# Mutating a minibinder against a Bacillales protein kinase

The target is a protein kinase from Bacillales, or possibly one domain of it.

Target sequence: MDLLTSLTGTYYLGIGCGLWSKEEVIEWCDKVIEAIDTPPIELLDVSMMSKSKVDDIERKLFELSRIEDEEHFVKIVLSIIFEKLQLEQLTVERAIRITSRLLSQRGFSWESEYYHLYSFDDSYDLATNGLQYQPAEVKKDFVNELGAYKEYISEFKEMYYTLLRQEWVK

Starting minibinder: SLEARASAFLADIKGDPDFAAKFQEILDSKSPRAETIKSMLQLFDDRVKALGDSPGATDAEKELARQKFVQHIRESLKRQAQQ

Here is the predicted structure of the unmutated complex.
Amino acid sequence: MDLLTSLTGTYYLGIGCGLWSKEEVIEWCDKVIEAIDTPPIELLDVSMMSKSKVDDIERKLFELSRIEDEEHFVKIVLSIIFEKLQLEQLTVERAIRITSRLLSQRGFSWESEYYHLYSFDDSYDLATNGLQYQPAEVKKDFVNELGAYKEYISEFKEMYYTLLRQEWVK
Amino acid sequence: SLEARASAFLADIKGDPDFAAKFQEILDSKSPRAETIKSMLQLFDDRVKALGDSPGATDAEKELARQKFVQHIRESLKRQAQQ
């Protein structure tokens, strides 16, 4: 599996669920263009699409990506959501929404492993409207369950820093 | 042929004195690689847009010319780095 196409697949899933903004994806594309000798034209195109719709950027990323085991890439994205949450770069509320969107978009929302994680979006909505559950407990339970995927972050980091010819400082 | 027409279209663009001067100005700026490539591609895209349908080039010819221009950018940057 080529590092570039794997990372592009990860960014494709992430921008689609709202994990990354257009600006964050373009910033990554610029780093890759700087780091490798022959960047593919799809990366060049994405880096020039700051005024384009997210859907158009997604399409370009998909063209470059190679996602043969989609469930594995979903687990990688979940680990990134967890890391950003632990670093206070996402609120729990936003992480719940991004996670639900990811699982729905990729067709995992009704599978037994992912259903509970997917359903925290509904549970949180009920809690904030005072209908069921406590918001603080929903957030706590979500973070605990998302943490099951934390180990996949190493795979992302190794791919990311290897492609950019940088050392990962743990 | 598609190849020959795309090469001719690219040659016409590169031969325009204003385009050539702007391309050299970007190259001489010695900006970071990503910024340089993006600026040069934008210059090409702006020129193609300004020409519209005037030269009669098809979308396929324009796209192939763009790919050839990316190779020209790579060669220019490689040559500059060897100086």

All structures and binding effects described here are computed predictions, not measurements.

1. The first candidate carries Arg33Glu and Asp45Ser in binder helix 3. Arg33 hydrogen-bonds to the backbone of target Ile33, Ile36 and Asp37 and contacts target Glu34, while binder Asp45 grazes target Met48. The variant shows greatly reduced predicted binding, so the starting sequence remains the working design. No reliable pose emerges, but glutamate would plausibly be repelled by this acidic patch.

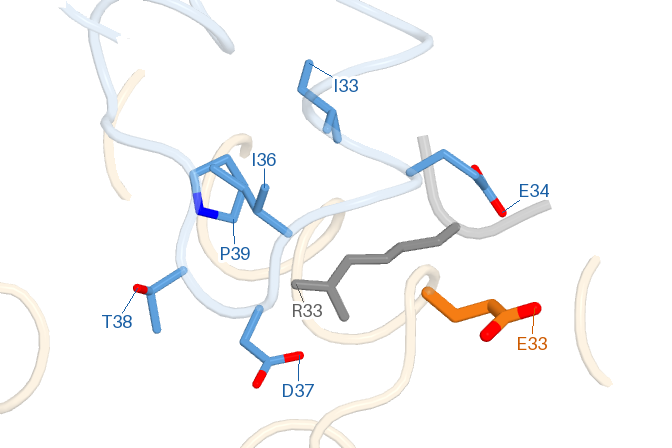
Arg33Glu, overlaid on the earlier pose near target Ile33, Glu34, Ile36 and Asp37, with the old side chain gray, the new one orange and target residues blue. Only one of the repeated predictions is pictured each time, with dashes for its possible hydrogen bonds; the text follows the consensus of the predictions, so the two can differ.

2. Ala34Gly and Leu41Val also alter helix 3, where Ala34 rests against target Asp30 and Ile33, and Leu41 against target Leu44 and Met48. With these mutations, modelled binding appears sharply diminished, and both are dropped. The binder's placement is uncertain. Both mutations shrink a side chain and favor helices less, which may loosen the fit.

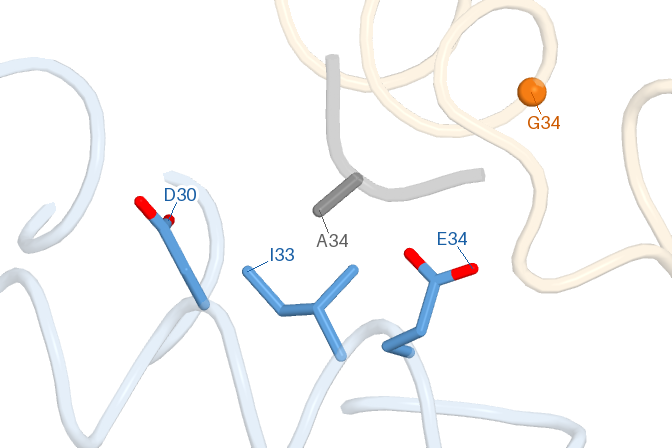
Ala34Gly, overlaid on the earlier pose near target Asp30, Ile33 and Glu34.

3. Pro32Ser changes a loop residue that brushes target Glu34, and Gln67Arg a helix 4 residue that just reaches target Ile41. The predicted bond with the target is stronger than in the working design, and both mutations are kept. Ser32 remains peripheral, while Arg67 now lies against Ile41, though binder Lys38 loses its hydrogen bond to the backbone of target Ser47. Arginine's long chain may cover the isoleucine better, but the mutations' effects cannot be separated.

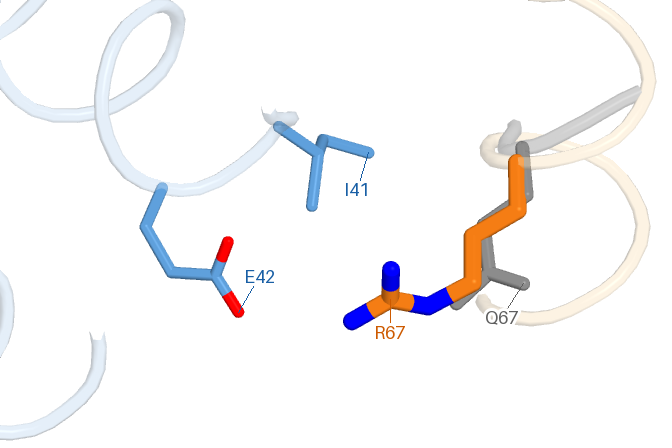
Gln67Arg beside target Ile41 and Glu42.

4. Leu27Tyr alters a helix 2 residue with no lasting target contact, and Arg74Tyr a helix 4 residue that leans on target Thr38. The variant shows greatly improved predicted binding and becomes the working design. Tyr27 still makes no lasting contact, whereas Tyr74 covers target Thr38 and Pro39 and hydrogen-bonds to the proline's backbone. A ring tipped with a hydroxyl likely suits this loop, although Tyr27 could help indirectly.

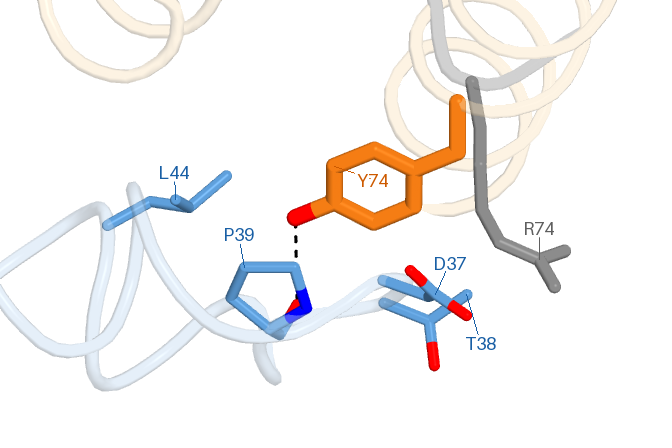
Arg74Tyr beside target Thr38 and Pro39.

5. Ile37Trp replaces a helix 3 contact with target Leu44, and Tyr74Val the ring on target Thr38 and Pro39. In their presence, computed binding appears much diminished, and neither is kept. Trp37 additionally reaches target Ile33 and Pro39, but Val74 scarcely meets Thr38, and binder Arg33, Lys38 and Val70 lose contacts. Tryptophan may crowd its neighbors while valine leaves a gap.

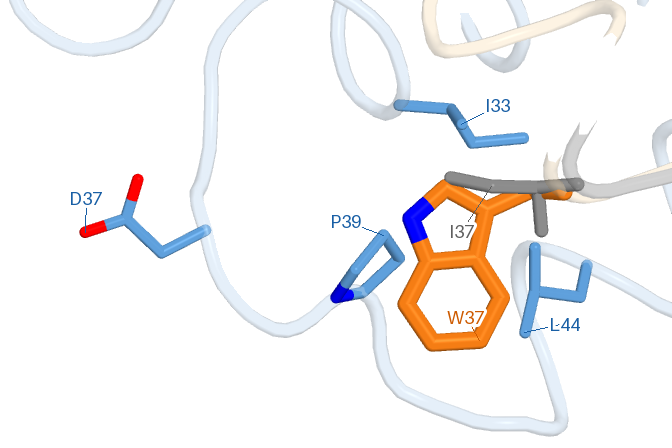
Ile37Trp beside target Ile33, Pro39 and Leu44.

6. Gln42Tyr changes a helix 3 residue lying on target Met48, and Tyr74Met the contact with target Thr38 and Pro39. The modelled association is weaker than in the working design, which stands. Tyr42 adds a hydrogen bond to the Met48 backbone, but Met74 retains only the packing against Pro39. The losses at the loop may outweigh that gain.

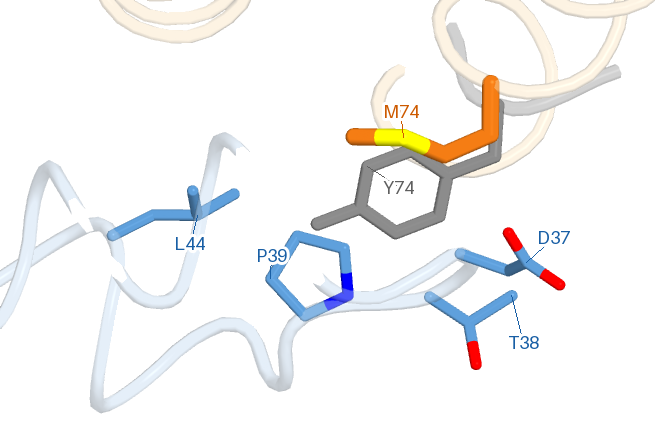
Tyr74Met beside target Thr38 and Pro39.

7. Ala60Glu and Gln71Glu replace helix 4 residues that have no persistent contact with the target. The variant shows essentially unchanged predicted binding and is not adopted. Neither glutamate engages the target, which probably explains why the added charge is tolerated.

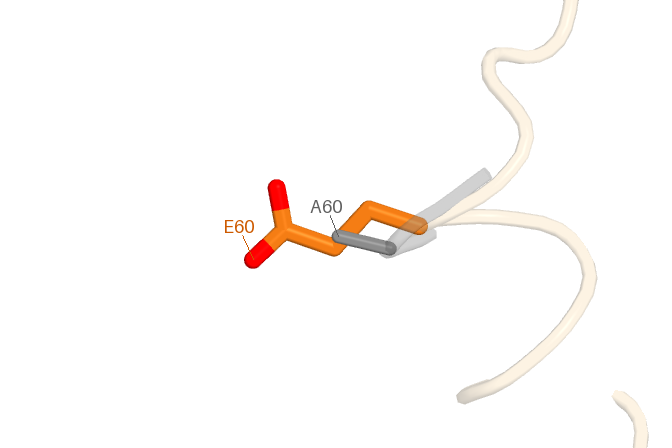
Ala60Glu, with no target residue close enough to draw.

8. Arg66Lys and Tyr74Leu both fall in helix 4. Arg66 touches target Ile41 and forms a salt bridge with target Asp45, while Tyr74 covers target Thr38 and Pro39. With this pair, predicted binding appears greatly diminished, so it is discarded. Lys66 preserves arginine's contacts, and Leu74 keeps the packing without the hydrogen bond. Losing that bond or the ring's shape may matter, though lysine could share the cost.

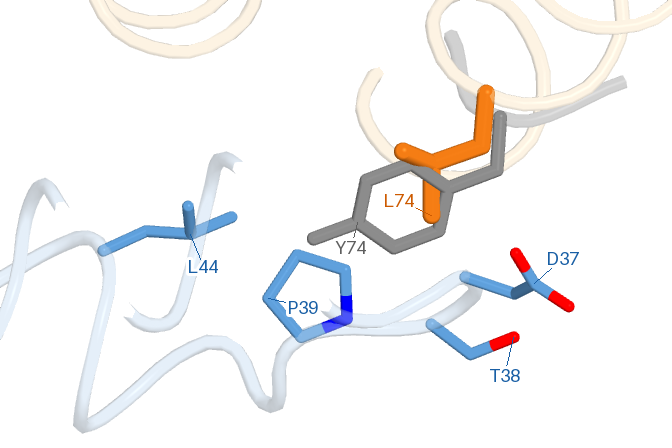
Tyr74Leu beside target Thr38 and Pro39.

9. Ser32Pro and Tyr74Arg restore starting residues where Ser32 skims target Glu34 and Tyr74 holds target Thr38 and Pro39. The computed bond is far weaker than in the working design, which is retained. Arg74 reaches only Thr38, and binder Arg67 loses a salt bridge that the working design makes with target Glu42. Tyr27 is still present, so it seems unable to sustain the earlier gain alone.

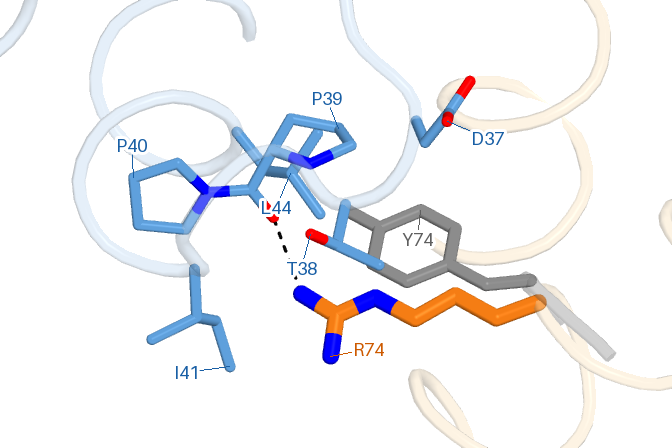
Tyr74Arg beside target Thr38, Pro39 and Ile41.

10. Tyr27Leu reverts a position without stable target contact, while Tyr74Lys replaces the ring on target Thr38 and Pro39. The variant shows sharply reduced predicted binding and is set aside. The binder docks differently, with Lys74 hydrogen-bonding to the backbone of target Ile33, Glu34 and Ile36. The ring may have helped fix the earlier orientation.

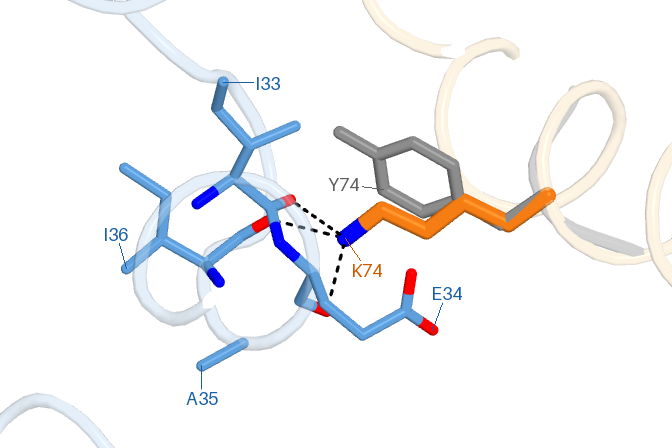
Tyr74Lys near target Ile33, Glu34 and Ile36, with the old binder overlaid on the new pose.

11. Ser32Glu alters the light contact with target Glu34, and Arg66Gln the contacts with target Ile41 and Asp45. In their presence, modelled binding appears severely diminished, and both are dropped. Glu32 sits near the like-charged Glu34, while Gln66 stays on Ile41 but loses the salt bridge. Both probably worsen the charge match with this acidic surface.

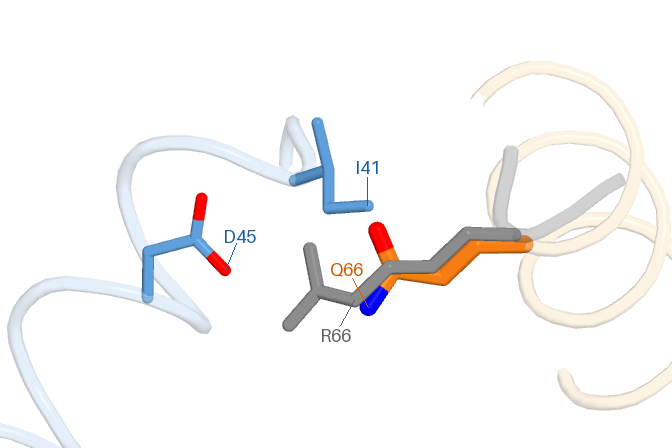
Arg66Gln beside target Ile41 and Asp45.

12. Arg33Phe and Tyr74Asp replace side chains that hydrogen-bond to the target backbone, the former at Ile33, Ile36 and Asp37 and the latter at Pro39. The predicted association is much weaker than in the working design, so neither stays. Phe33 lies against Ile33 but cannot make arginine's side-chain bonds, and Asp74 hardly reaches the loop. A new bond from binder Lys78 to the Asp37 backbone apparently cannot compensate.

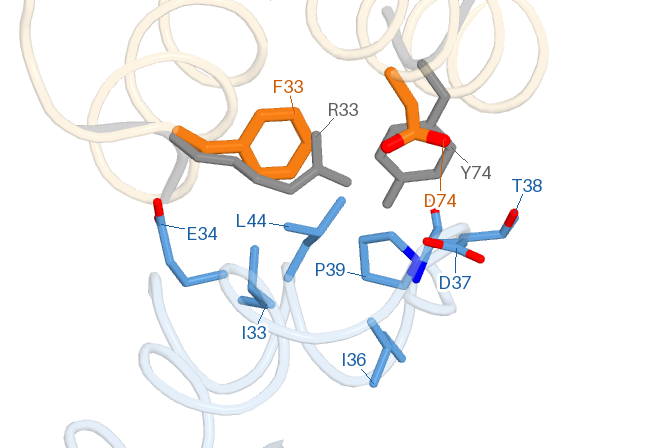
Arg33Phe and Tyr74Asp beside target Ile33, Glu34, Asp37, Thr38 and Pro39.

13. Lys38His and Leu41Met sit in helix 3. Lys38 forms a salt bridge with target Asp30 and contacts target Ser47 and Met48, while Leu41 covers target Leu44 and Met48. The variant shows reduced predicted binding and is rejected. His38 hydrogen-bonds to Asp30 and Ser47 without the salt bridge, and Met41 keeps only Met48. Either loss could explain the decline.

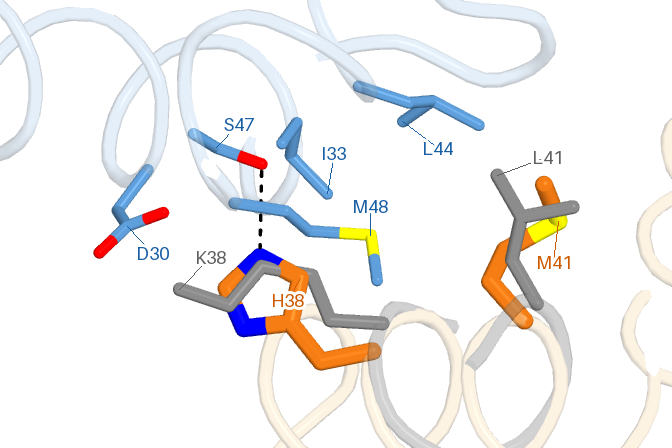
Lys38His and Leu41Met beside target Asp30, Leu44, Ser47 and Met48.

14. Arg33Met replaces the hydrogen-bond donor to target Ile33, Ile36 and Asp37, and Ala34Val enlarges a residue tucked against Ile33. With these mutations, computed binding appears greatly diminished, and neither is kept. Met33 merely rests on target Glu34, while Val34 touches target Asp30, Ile33 and Glu34. Nonpolar contact seems a poor substitute for the lost hydrogen bonds.

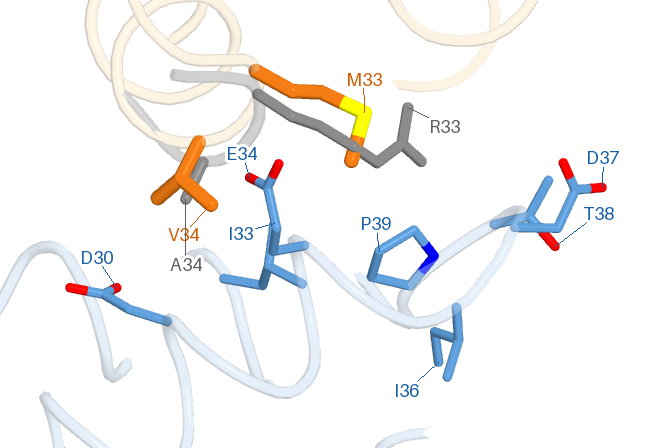
Arg33Met and Ala34Val beside target Asp30, Ile33, Glu34 and Asp37.

15. Arg33Glu changes the same donor, now alongside Arg67Tyr, where arginine lies on target Ile41 and pairs with target Glu42. The modelled bond is far weaker than in the working design, which stands. Glu33 loses the side-chain hydrogen bonds and brings negative charge near target Glu34, while Tyr67 only grazes Ile41. Repulsion and the missing salt bridge probably both contribute.

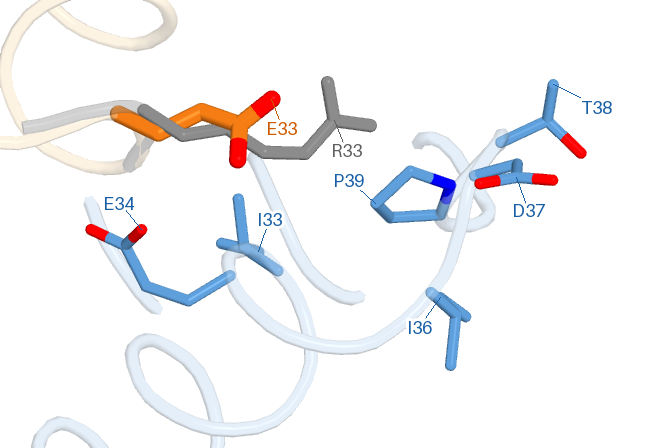
Arg33Glu beside target Ile33, Glu34, Ile36 and Asp37.

16. Arg67Gln replaces the partner of target Ile41 and Glu42, and Tyr74Glu that of target Thr38 and Pro39. The variant shows reduced predicted binding and is not carried forward. Gln67 just skims Ile41, and Glu74 touches only Thr38. Giving up the salt bridge and the hold on Pro39 is the likely cost.

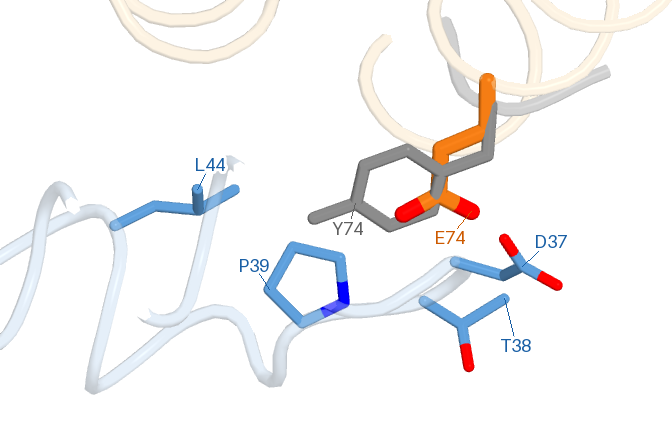
Tyr74Glu beside target Thr38 and Pro39.

17. Lys38Arg changes the residue contacting target Asp30, Ser47 and Met48, and Gln42Asn shortens another that lies on Met48. In their presence, predicted binding appears diminished, so both are dropped. Arg38 keeps the salt bridge but leaves Ser47, and Asn42 scarcely reaches Met48. Shape and reach seem to matter here even when charge is conserved.

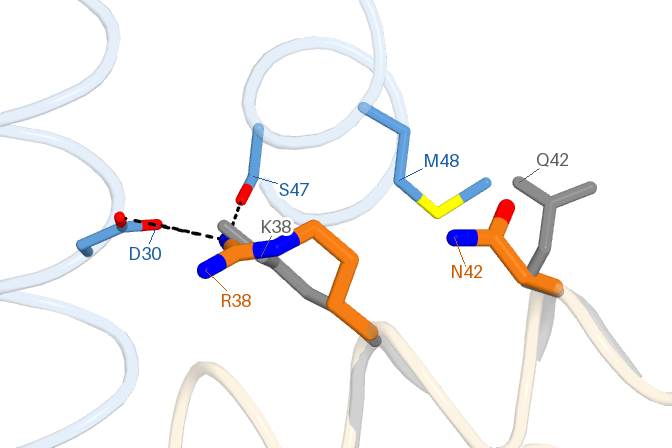
Lys38Arg and Gln42Asn beside target Asp30, Ser47 and Met48.

18. Ser32Arg alters the loop residue brushing target Glu34, and Arg67Tyr the partner of target Ile41 and Glu42. The computed association is far weaker than in the working design, and neither mutation is adopted. No dependable pose emerges, so contacts cannot explain the result, although tyrosine could not preserve the salt bridge.

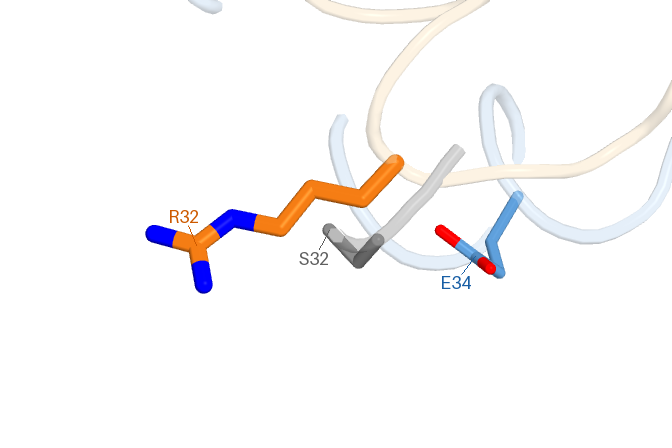
Ser32Arg, overlaid on the earlier pose near target Glu34.

The best design is candidate 4, which carries Leu27Tyr, Pro32Ser, Gln67Arg and Arg74Tyr. It has a confidently modelled interface and is predicted to bind far better than the starting design.

Final minibinder: SLEARASAFLADIKGDPDFAAKFQEIYDSKSSRAETIKSMLQLFDDRVKALGDSPGATDAEKELARRKFVQHIYESLKRQAQQ

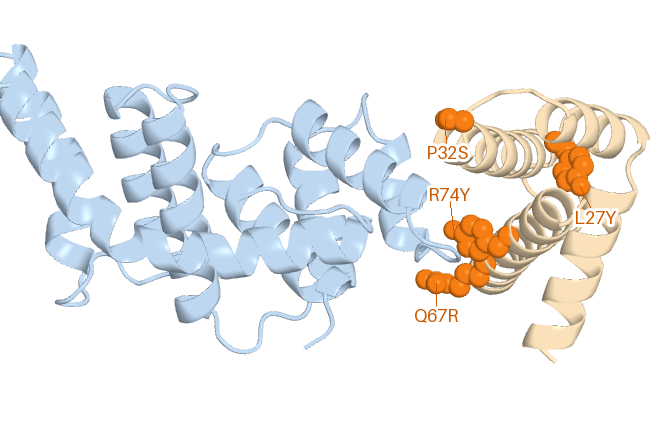
The final complex, with the target pale blue, the binder pale orange and side chains that differ from the start as orange spheres.

The predictions favor a binder whose helices 3 and 4 meet this target's acidic residues with positive charge. Binder Lys38, Arg66 and Arg67 pair with target Asp30, Asp45 and Glu42, respectively, and binder Arg33 hydrogen-bonds to the target backbone at Ile33, Ile36 and Asp37. At binder position 74 they favor tyrosine, which both covers target Thr38 and Pro39 and bonds to the backbone there.

Close packing completes the preferred interface: a small Ala34 against target Ile33, medium-sized nonpolar Ile37, Leu41 and Val70 around target Leu44, and Gln42 long enough to reach target Met48. The predictions argue against acidic residues near target Glu34, abandoned salt bridges, resized packing residues and replacement of Arg33 or Tyr74. Because the mutations come in pairs, each preference at a single position remains an inference.